Scientist: Two sequences to start. The target is a Peptidase S24/S26A/S26B/S26C domain-containing protein from unclassified Elusimicrobiota, possibly one domain of it: MFVASEDYNDVGLKLDDRLIKRPAATFFLRAAGSEPDADIKDGDLLIVDRAEPPAPGKVIVAVVHGEMLTRRLPPGWREDDGLEVWGVVTFVIRAP
The binder is an antibody Fv, with VH as HC and VL as LC, each numbered sequentially along its chain: VH: DVQLQESGPGLVKPSQSLSLTCTVTGYSITRKYGWNWIRQFPGNELEWMGYINYSGKIYYNPSLKSRISITRDTSKNQFFLQLNPVTTEDTATYYCARGFVITMYLQYWGQGTLVTVSA VL: DIKMTQSPSLMSASPGEKVTMTCSASSSVQFIYWYQQKPRSSPKPWIYLTSKLASGVPARFSGSGSGTSYSLTISSMEAEDAATYYCQQATSYSSTFGAGTKLEIK

This is the structural model for those sequences.
Amino acid sequence: MFVASEDYNDVGLKLDDRLIKRPAATFFLRAAGSEPDADIKDGDLLIVDRAEPPAPGKVIVAVVHGEMLTRRLPPGWREDDGLEVWGVVTFVIRAP
Amino acid sequence: DVQLQESGPGLVKPSQSLSLTCTVTGYSITRKYGWNWIRQFPGNELEWMGYINYSGKIYYNPSLKSRISITRDTSKNQFFLQLNPVTTEDTATYYCARGFVITMYLQYWGQGTLVTVSA
Amino acid sequence: DIKMTQSPSLMSASPGEKVTMTCSASSSVQFIYWYQQKPRSSPKPWIYLTSKLASGVPARFSGSGSGTSYSLTISSMEAEDAATYYCQQATSYSSTFGAGTKLEIK
Repeated sequence: MFVASEDYNDVGLKLDDRLIKRPAATFFLRAAGSEPDADIKDGDLLIVDRAEPPAPGKVIVAVVHGEMLTRRLPPGWREDDGLEVWGVVTFVIRAP
Repeated sequence: DVQLQESGPGLVKPSQSLSLTCTVTGYSITRKYGWNWIRQFPGNELEWMGYINYSGKIYYNPSLKSRISITRDTSKNQFFLQLNPVTTEDTATYYCARGFVITMYLQYWGQGTLVTVSA
Repeated sequence: DIKMTQSPSLMSASPGEKVTMTCSASSSVQFIYWYQQKPRSSPKPWIYLTSKLASGVPARFSGSGSGTSYSLTISSMEAEDAATYYCQQATSYSSTFGAGTKLEIK
């Protein structure tokens, strides 16, 4: 089943309005390597919101010894675990 | 300093249960990290078996999921491995190790304990 | 699951020789770890996050790679480097090891 948006032909369609909740906190990162438990593939464009609170089940960008990596936070994860969360991946954009 | 020590029977019969204890000193298993079991076969191949994290959540290697159980006793600062049923192919040196939960870097390993499965 | 293939399974090197061993992943990964193991000892952390040396590891060791292809290099072999080296990958919820490369001194 598929229903096209009545506005999809409008040159005013702005993905920023659809995808970006907090522009000042939002960054675009290119994934290097895959993380199948987070449904991230090498080369994916990641929309990362640094103000989005991390929580179990969310996909995050972590900083570990100066390296950025992506991971899905496990059930039972707690914010006080000493992990440096750089931001939450809110969207993944992938060319098929 | 954190130390991990494996203990348990060195000989188990096929079709029975393998049970091991990892005793942790110098760090609480409920504070942080993942508490892992790894085994090394006689041909030196390593296999990550699974872990229990600081919050008590458990993750298993899918190849073992039907036979493995990892539990803990937080009052004794111990975590346990049970593998049931075993075959002679489960003969290995079993290690416990502390690793990072998200990245699974295994920084501290026990000395290992050999478990032989034979009739 | 992601299979890790190490090559060669066995190699020898003379003192001073450059050594390179490889670790291949069945699908792209973000990073790998390396462990060194000597006889009658547990594995030791050696290289983490593909290229960073663990504490106490001599500077003659280096790690590199990306995607599916990774390597460990010793710029100049020393007798104490004779050991078995294992690579490891990890996803958010699971991990696998390679079968190891045994490095012997000639």
Where do they meet?

Colleague: On the target, the modelled site covers strand residues V64 to L73 and loops around A32 to D42 and P74 to L83. HC mostly faces P74 to D81, and LC mostly faces E35 to D37 and V64 to R72. All of this is computed, structures and outcomes alike, so any of it may turn out to be mistaken.

Scientist: The first edit is LC Y48Q, in the framework just before CDR-L2. What does it do?

Colleague: It outperforms the starting design in silico. Y48 hydrogen-bonds to target H65 and packs against it. Q48 keeps the hydrogen bond but not the packing, which neighbouring LC L49 takes up. HC Y54 loses its packing on D81, and LC Q30 its hydrogen bond to R71. Perhaps a smaller polar side chain is enough beside H65. Y48Q is carried forward into the parent sequence.

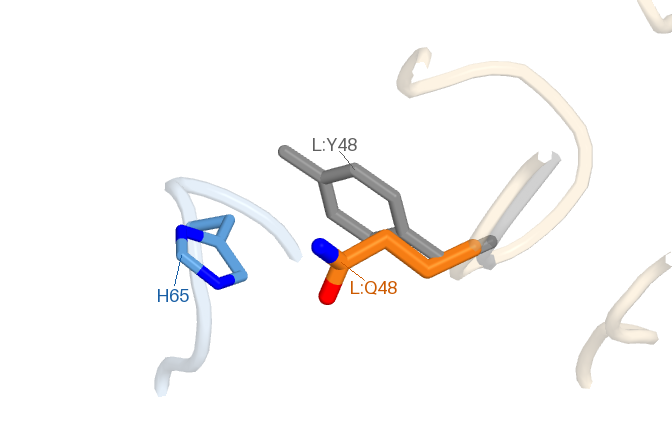
LC Y48Q beside target H65, with the old side chain in gray, the new one in orange and the target in blue. Throughout, dashed lines are the polar contacts of just the one model drawn; a bond that most other predictions lack is treated as absent in the text.

Scientist: Next is LC A90I, in CDR-L3. How does it compare?

Colleague: A90I is a poorer predicted binder than the parent sequence. A90 uses its backbone to hydrogen-bond target R71. I90 sits near R71 and E35 without that bond, and LC S92 and Y93 both stop packing on R72. The likely problem is size: isoleucine is much bulkier than alanine and may push the loop away. A90 stays.

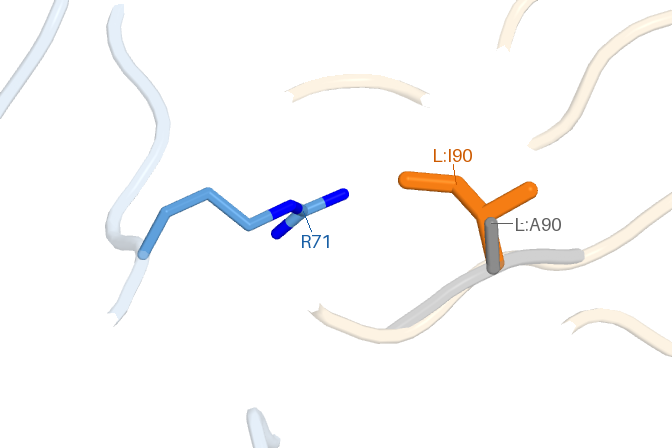
LC A90I, with target R71 drawn.

Scientist: And LC F31Y in CDR-L1, which adds only a hydroxyl?

Colleague: The predicted effect is negative. F31 packs on target L69 and R71. Y31 leaves R71 but packs on E67, M68 and L69, and its side chain hydrogen-bonds to E67 and to the backbone of M68. That looks like a gain on paper, so the contacts don't explain the result. F31 is kept.

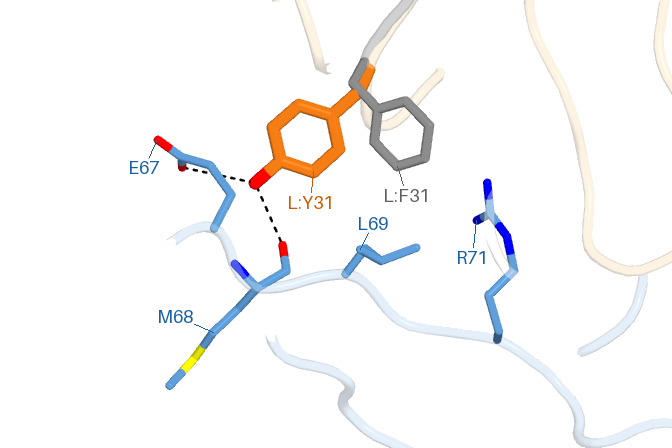
LC F31Y, with target E67, M68, L69 and R71 drawn.

Scientist: The next design carries two CDR-L3 edits, LC S92N and LC Y93F. What happens?

Colleague: Together they underperform the parent sequence in silico. S92 and N92 both hydrogen-bond to E35 and D37 through their backbone, but N92 loses the side-chain bond to E35. F93 still packs on D37 and P74, though no longer on R72. Losing the small serine hydroxyl near E35 may matter, but the pair can't be separated. Neither edit is kept.

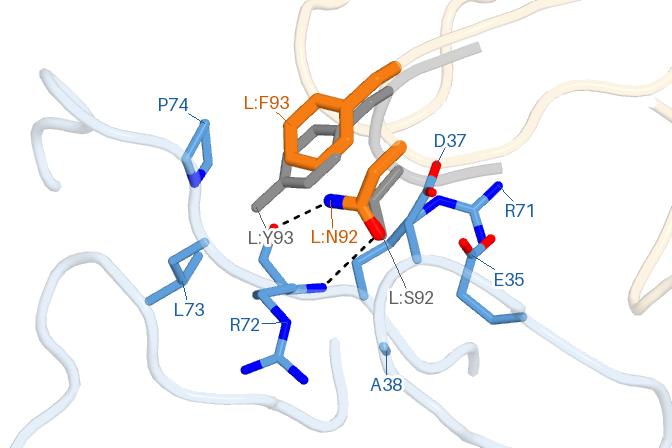
LC S92N and Y93F, with target E35, D37, A38, R71, R72, L73 and P74 drawn.

Scientist: Now LC Q30K, in CDR-L1. Does a charge suit that spot?

Colleague: It is predicted to be strongly deleterious. Q30 packs on G33 and L69, and its side chain hydrogen-bonds to T70, at both backbone and side chain. K30 can't be placed with confidence, so its own contacts are unknown. Lysine brings a positive charge close to target R71, which probably repels it. Q30 remains.

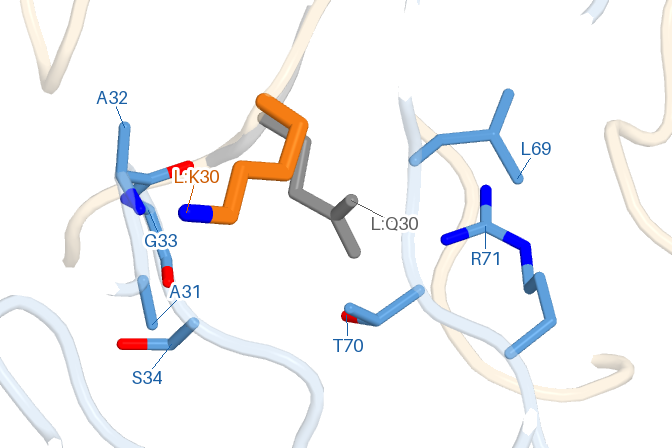
LC Q30K laid onto the earlier design's pose, with target A31, A32, G33, S34, L69, T70 and R71 drawn.

Scientist: LC T91H, back in CDR-L3?

Colleague: T91H is a far poorer predicted binder. T91 packs on target P36 and hydrogen-bonds to D37, whereas the model gives no reliable placement for H91. Histidine is considerably larger than threonine, so it may simply not fit here. T91 stays.

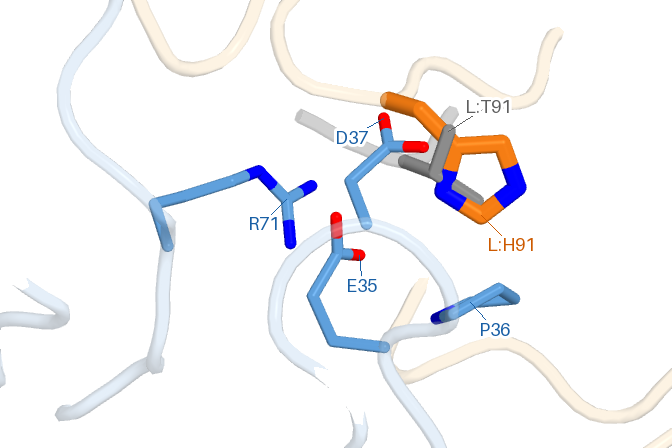
LC T91H, with target E35, P36, D37 and R71 drawn.

Scientist: The next design edits the heavy chain twice: HC R31K in CDR-H1 and HC Y59I in CDR-H2. What is the prediction?

Colleague: This pair outperforms the parent sequence in silico by a wide margin. Oddly, both edited residues lose contact themselves: R31 gives up a backbone hydrogen bond to R78, and Y59 its packing on P74. The gains are next door in CDR-H2, where N53 bonds to the backbone of P75, S55 bonds to R78 and Y54 packs on D81 again. The smaller I59 may let that loop settle closer, but nothing here separates the two edits. Both join Y48Q in the parent sequence.

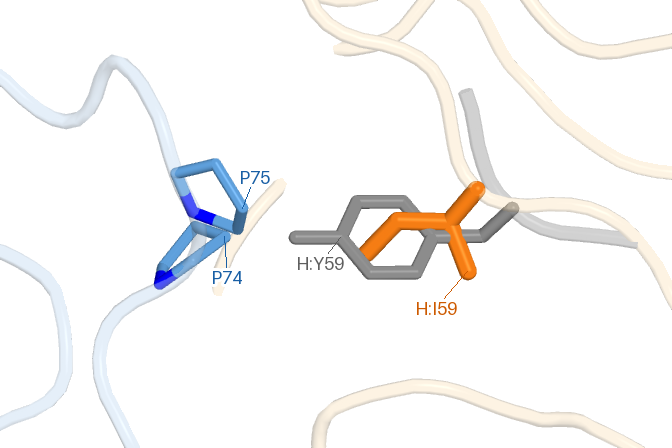
HC Y59I, with target P74 and P75 drawn.

Scientist: On that new parent, HC Y54F and HC K57S, both in CDR-H2?

Colleague: The combination is predicted to be deleterious. Y54's side chain hydrogen-bonds to D81 and to the backbone of R78, and its ring packs on both residues. F54 keeps only the packing on R78. K57 packs on P75, while S57 makes little contact, and HC S55 loses its bond to R78. The missing tyrosine hydroxyl is a plausible cause, though K57S may contribute. Y54 and K57 stay.

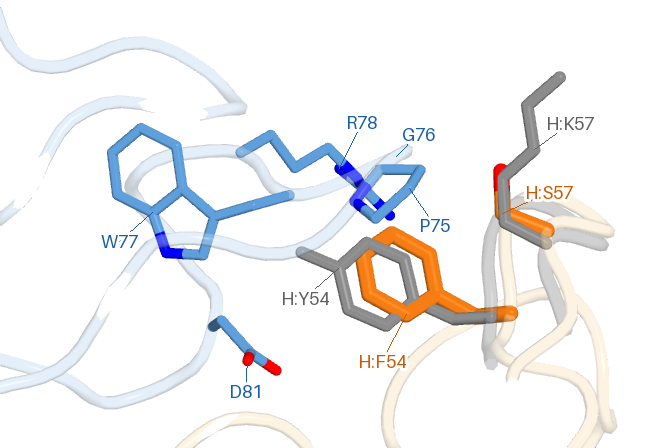
HC Y54F and K57S, with target P75, G76, W77, R78 and D81 drawn.

Scientist: Then one edit on each chain: HC T30W in CDR-H1 and LC S92N in CDR-L3.

Colleague: That design underperforms heavily in silico. W30 gains a backbone hydrogen bond to R78, but HC Y54 loses D81 and HC S55 loses R78. On the light chain, N92 keeps its backbone bond to E35 but loses the side-chain one, along with its contacts to R72. Tryptophan's bulk may disturb the neighbouring heavy-chain loop. S92N is now in two losing pairs, yet it hasn't been tested alone. Neither edit is kept.

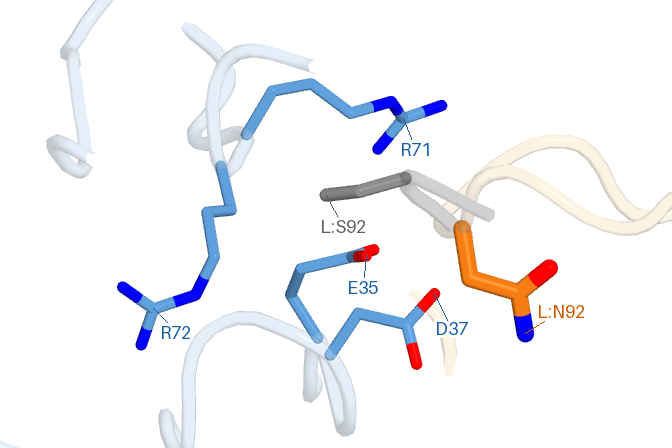
LC S92N, with target E35, D37, R71 and R72 drawn.

Scientist: LC Q30S, a small polar replacement?

Colleague: Its predicted effect is strongly negative. In this parent, Q30 packs on G33 and T70, and its side chain bonds to the backbone of T70. S30 bonds instead to E35 and the backbone of A32. Further off, HC Y54 loses its bond to D81 and HC S55 its bond to R78. Serine is probably too short to hold T70. Q30 stays.

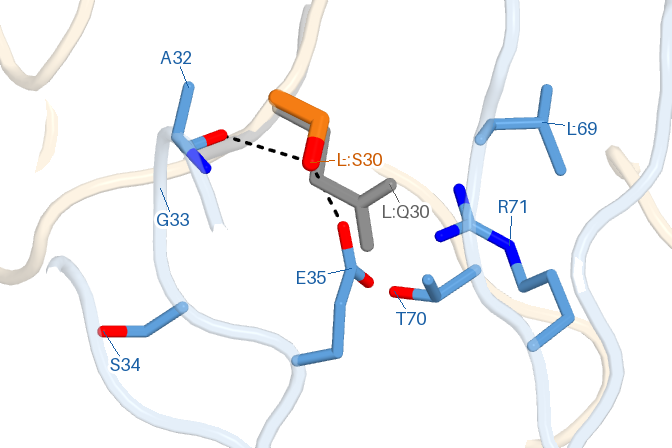
LC Q30S, with target A32, G33, S34, E35, L69, T70 and R71 drawn.

Scientist: What about LC S92G, which takes the side chain away altogether?

Colleague: S92G is a much poorer predicted binder. The S92 side chain hydrogen-bonds to E35 and to the backbone of R72, and glycine has no side chain to do either. The model isn't sure where G92 sits, so the fate of the backbone bonds to E35 and D37 is unclear. S92 is retained.

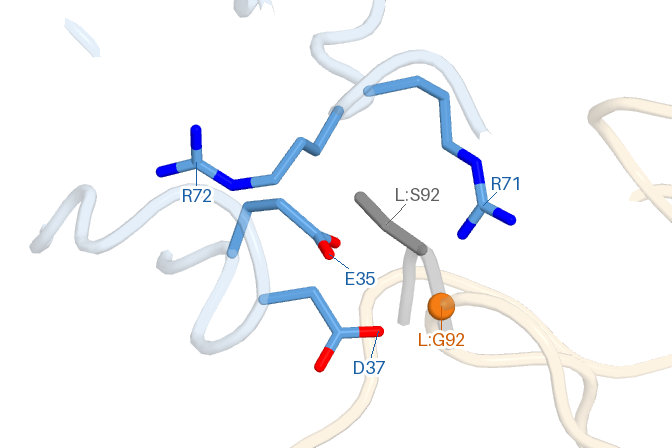
LC S92G, with target E35, D37, R71 and R72 drawn.

Scientist: LC Q30N keeps the amide but shortens the side chain. Does that work?

Colleague: No, it is predicted to be highly deleterious. N30 bonds to the backbone of A32 and gives up G33 and T70. LC S28 loses its bond to D42, and the heavy chain again loses Y54 to D81 and S55 to R78. The amide is the same, so its reach is the likely difference. Q30 stays.

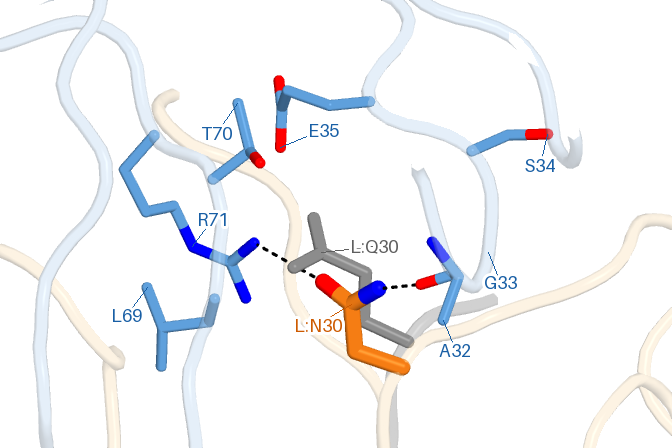
LC Q30N, with target A32, G33, S34, E35, L69, T70 and R71 drawn.

Scientist: Next, HC Y54L in CDR-H2 together with LC S28D in CDR-L1.

Colleague: The pair underperforms the parent sequence in silico. L54 packs on R78 but can't replace the tyrosine's hydrogen bonds to D81 and the R78 backbone. S28 bonds to S34 and D42, and D28 loses those bonds while placing a negative charge near D42, itself negative. Either change could be responsible. Both are dropped.

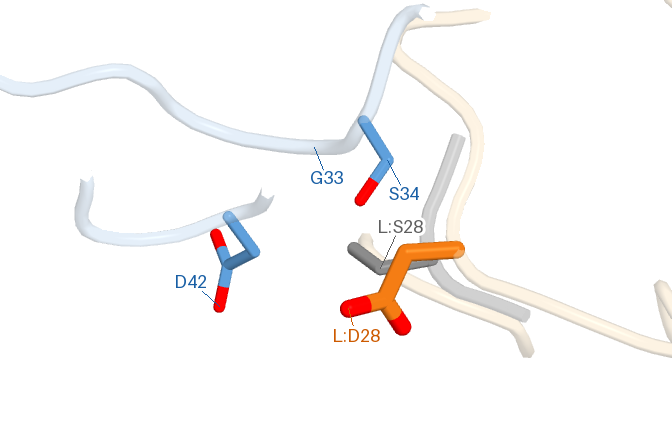
LC S28D, with target G33, S34 and D42 drawn.

Scientist: And LC Q30N with LC Y93R?

Colleague: A far poorer predicted binder. Y93 packs on D37, R72 and P74, and its side chain bonds to the backbone of L73. Neither new residue is placed with confidence. Arginine may be repelled by R72, but Q30N alone is already strongly negative, so Y93R can't be judged. Neither is carried forward.

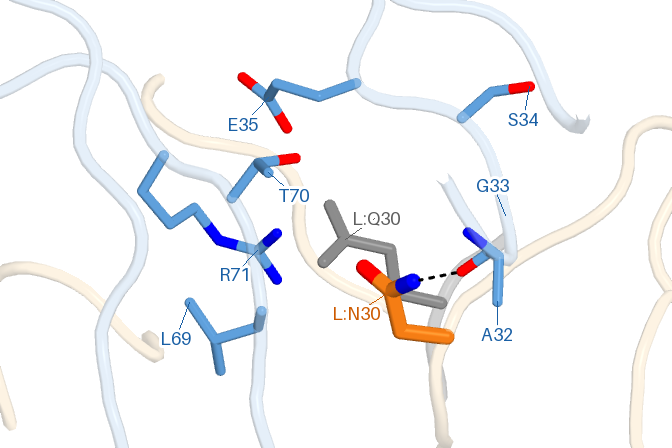
LC Q30N, with target A32, G33, S34, E35, L69, T70 and R71 drawn.

Scientist: LC S94P, at the far side of CDR-L3?

Colleague: The predicted effect is negative, and large. S94 lies near D37 but makes no real contact, so no lost contact explains this, and P94 has no dependable position. Proline is rigid and may change the shape of the loop that carries T91, S92 and Y93. S94 stays.

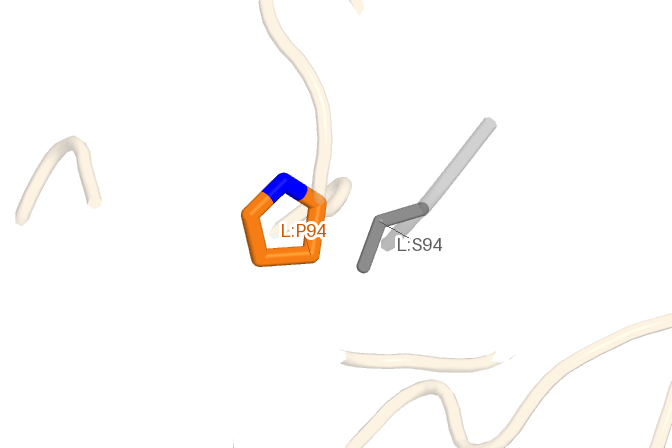
LC S94P, with no target residue close enough to be drawn.

Scientist: LC Q30N again, this time with LC Y93N?

Colleague: It underperforms by a wide margin in silico. Both new residues are poorly defined in the model. Asparagine has no aromatic ring to replace Y93's packing on D37, R72 and P74, but Q30N again clouds the comparison. Q30 and Y93 stay.

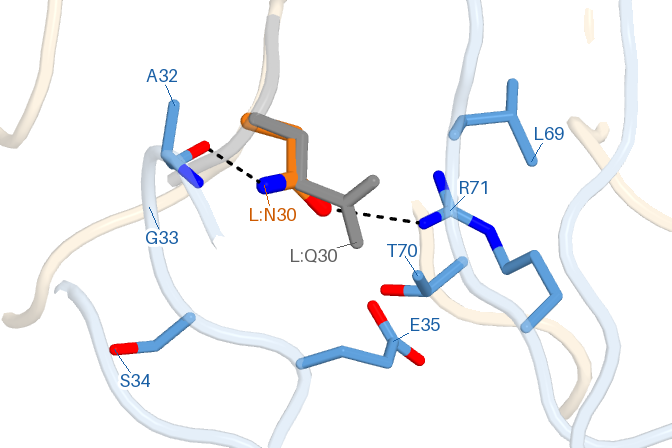
LC Q30N, with target A32, G33, S34, E35, L69, T70 and R71 drawn.

Scientist: LC Q30I, a greasy side chain at that position?

Colleague: It is predicted to be deleterious, though less severely than lysine, serine or asparagine there. I30 packs on G33 and L69 but loses T70, and LC S28 loses its bond to D42. Isoleucine's side chain can't hydrogen-bond, which probably costs it the T70 backbone. Q30 stays.

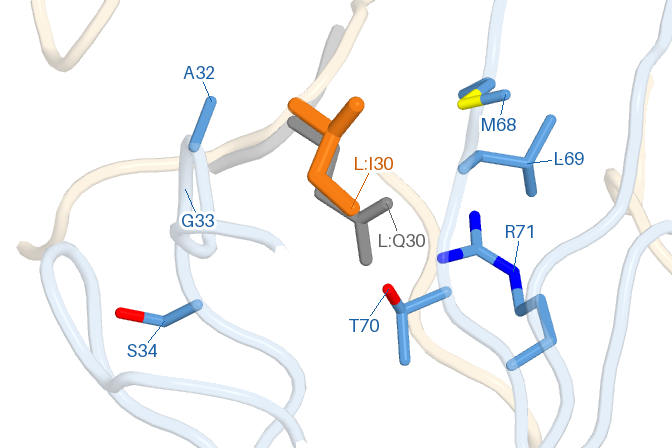
LC Q30I, with target A32, G33, S34, M68, L69, T70 and R71 drawn.

Scientist: And HC N53I with HC K57I, both in CDR-H2?

Colleague: Together they make a poorer predicted binder. I57 still packs on P75, as K57 does, but I53 loses the side-chain bond to the backbone of P75. HC S55 also loses R78. The loss of N53's polar group is the likelier cause, though the edits weren't separated. Neither is kept.

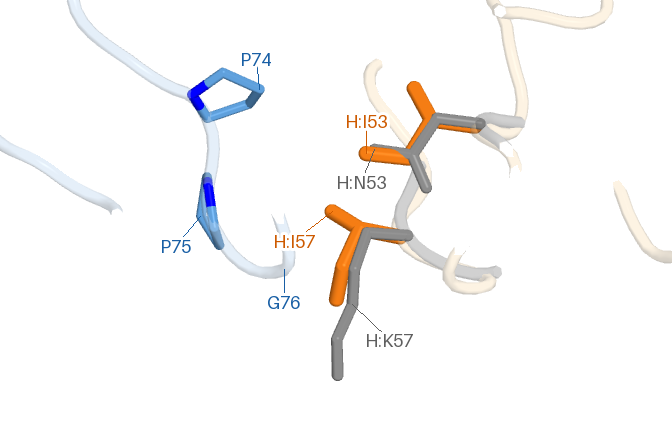
HC N53I and K57I, with target P74, P75 and G76 drawn.

Scientist: So which design comes out on top?

Colleague: The one with LC Y48Q, HC R31K and HC Y59I, which is predicted to be far better than the starting design: VH: DVQLQESGPGLVKPSQSLSLTCTVTGYSITKKYGWNWIRQFPGNELEWMGYINYSGKIIYNPSLKSRISITRDTSKNQFFLQLNPVTTEDTATYYCARGFVITMYLQYWGQGTLVTVSA VL: DIKMTQSPSLMSASPGEKVTMTCSASSSVQFIYWYQQKPRSSPKPWIQLTSKLASGVPARFSGSGSGTSYSLTISSMEAEDAATYYCQQATSYSSTFGAGTKLEIK

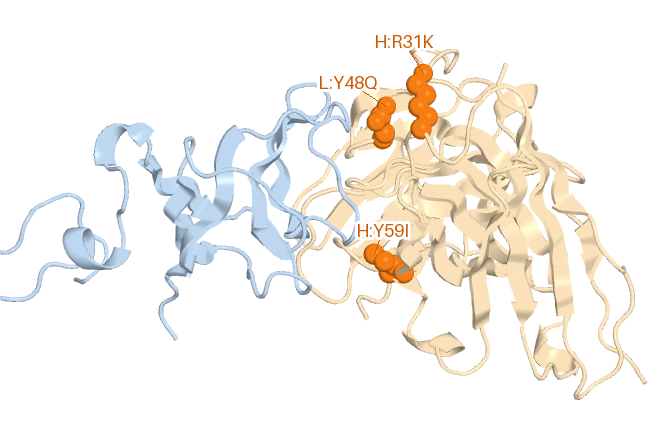
The whole final complex, target pale blue and binder pale orange, with the side chains that differ from the start as orange spheres.

Scientist: What does this target want from a binder?

Colleague: On the light chain, the predictions favor glutamine at 30, long enough and polar enough to hold T70; all four replacements tested alone lose. At 92 they favor serine, small and hydrogen-bonding to E35 and the R72 backbone. Glycine fails alone, and asparagine only in pairs. Keep 90 and 91 small beside R71, P36 and D37, keep proline out of 94, and keep phenylalanine at 31 against L69. Tyrosine at 93 looks useful for its packing, but no edit there was tested alone.

On the heavy chain, tyrosine at 54 appears to suit R78 and D81 by combining a ring with a hydroxyl, and asparagine at 53 suits the P75 backbone. Both lessons come from paired edits, so they are tentative. Isoleucine at 59, with lysine at 31, seems to help that loop engage, and glutamine at LC 48 is enough for H65.

Avoid extra positive charge near R71 and R72, negative charge near D42, and bulk in the tight parts of CDR-L3. And don't just count contacts: F31Y gains hydrogen bonds and is still predicted to be worse.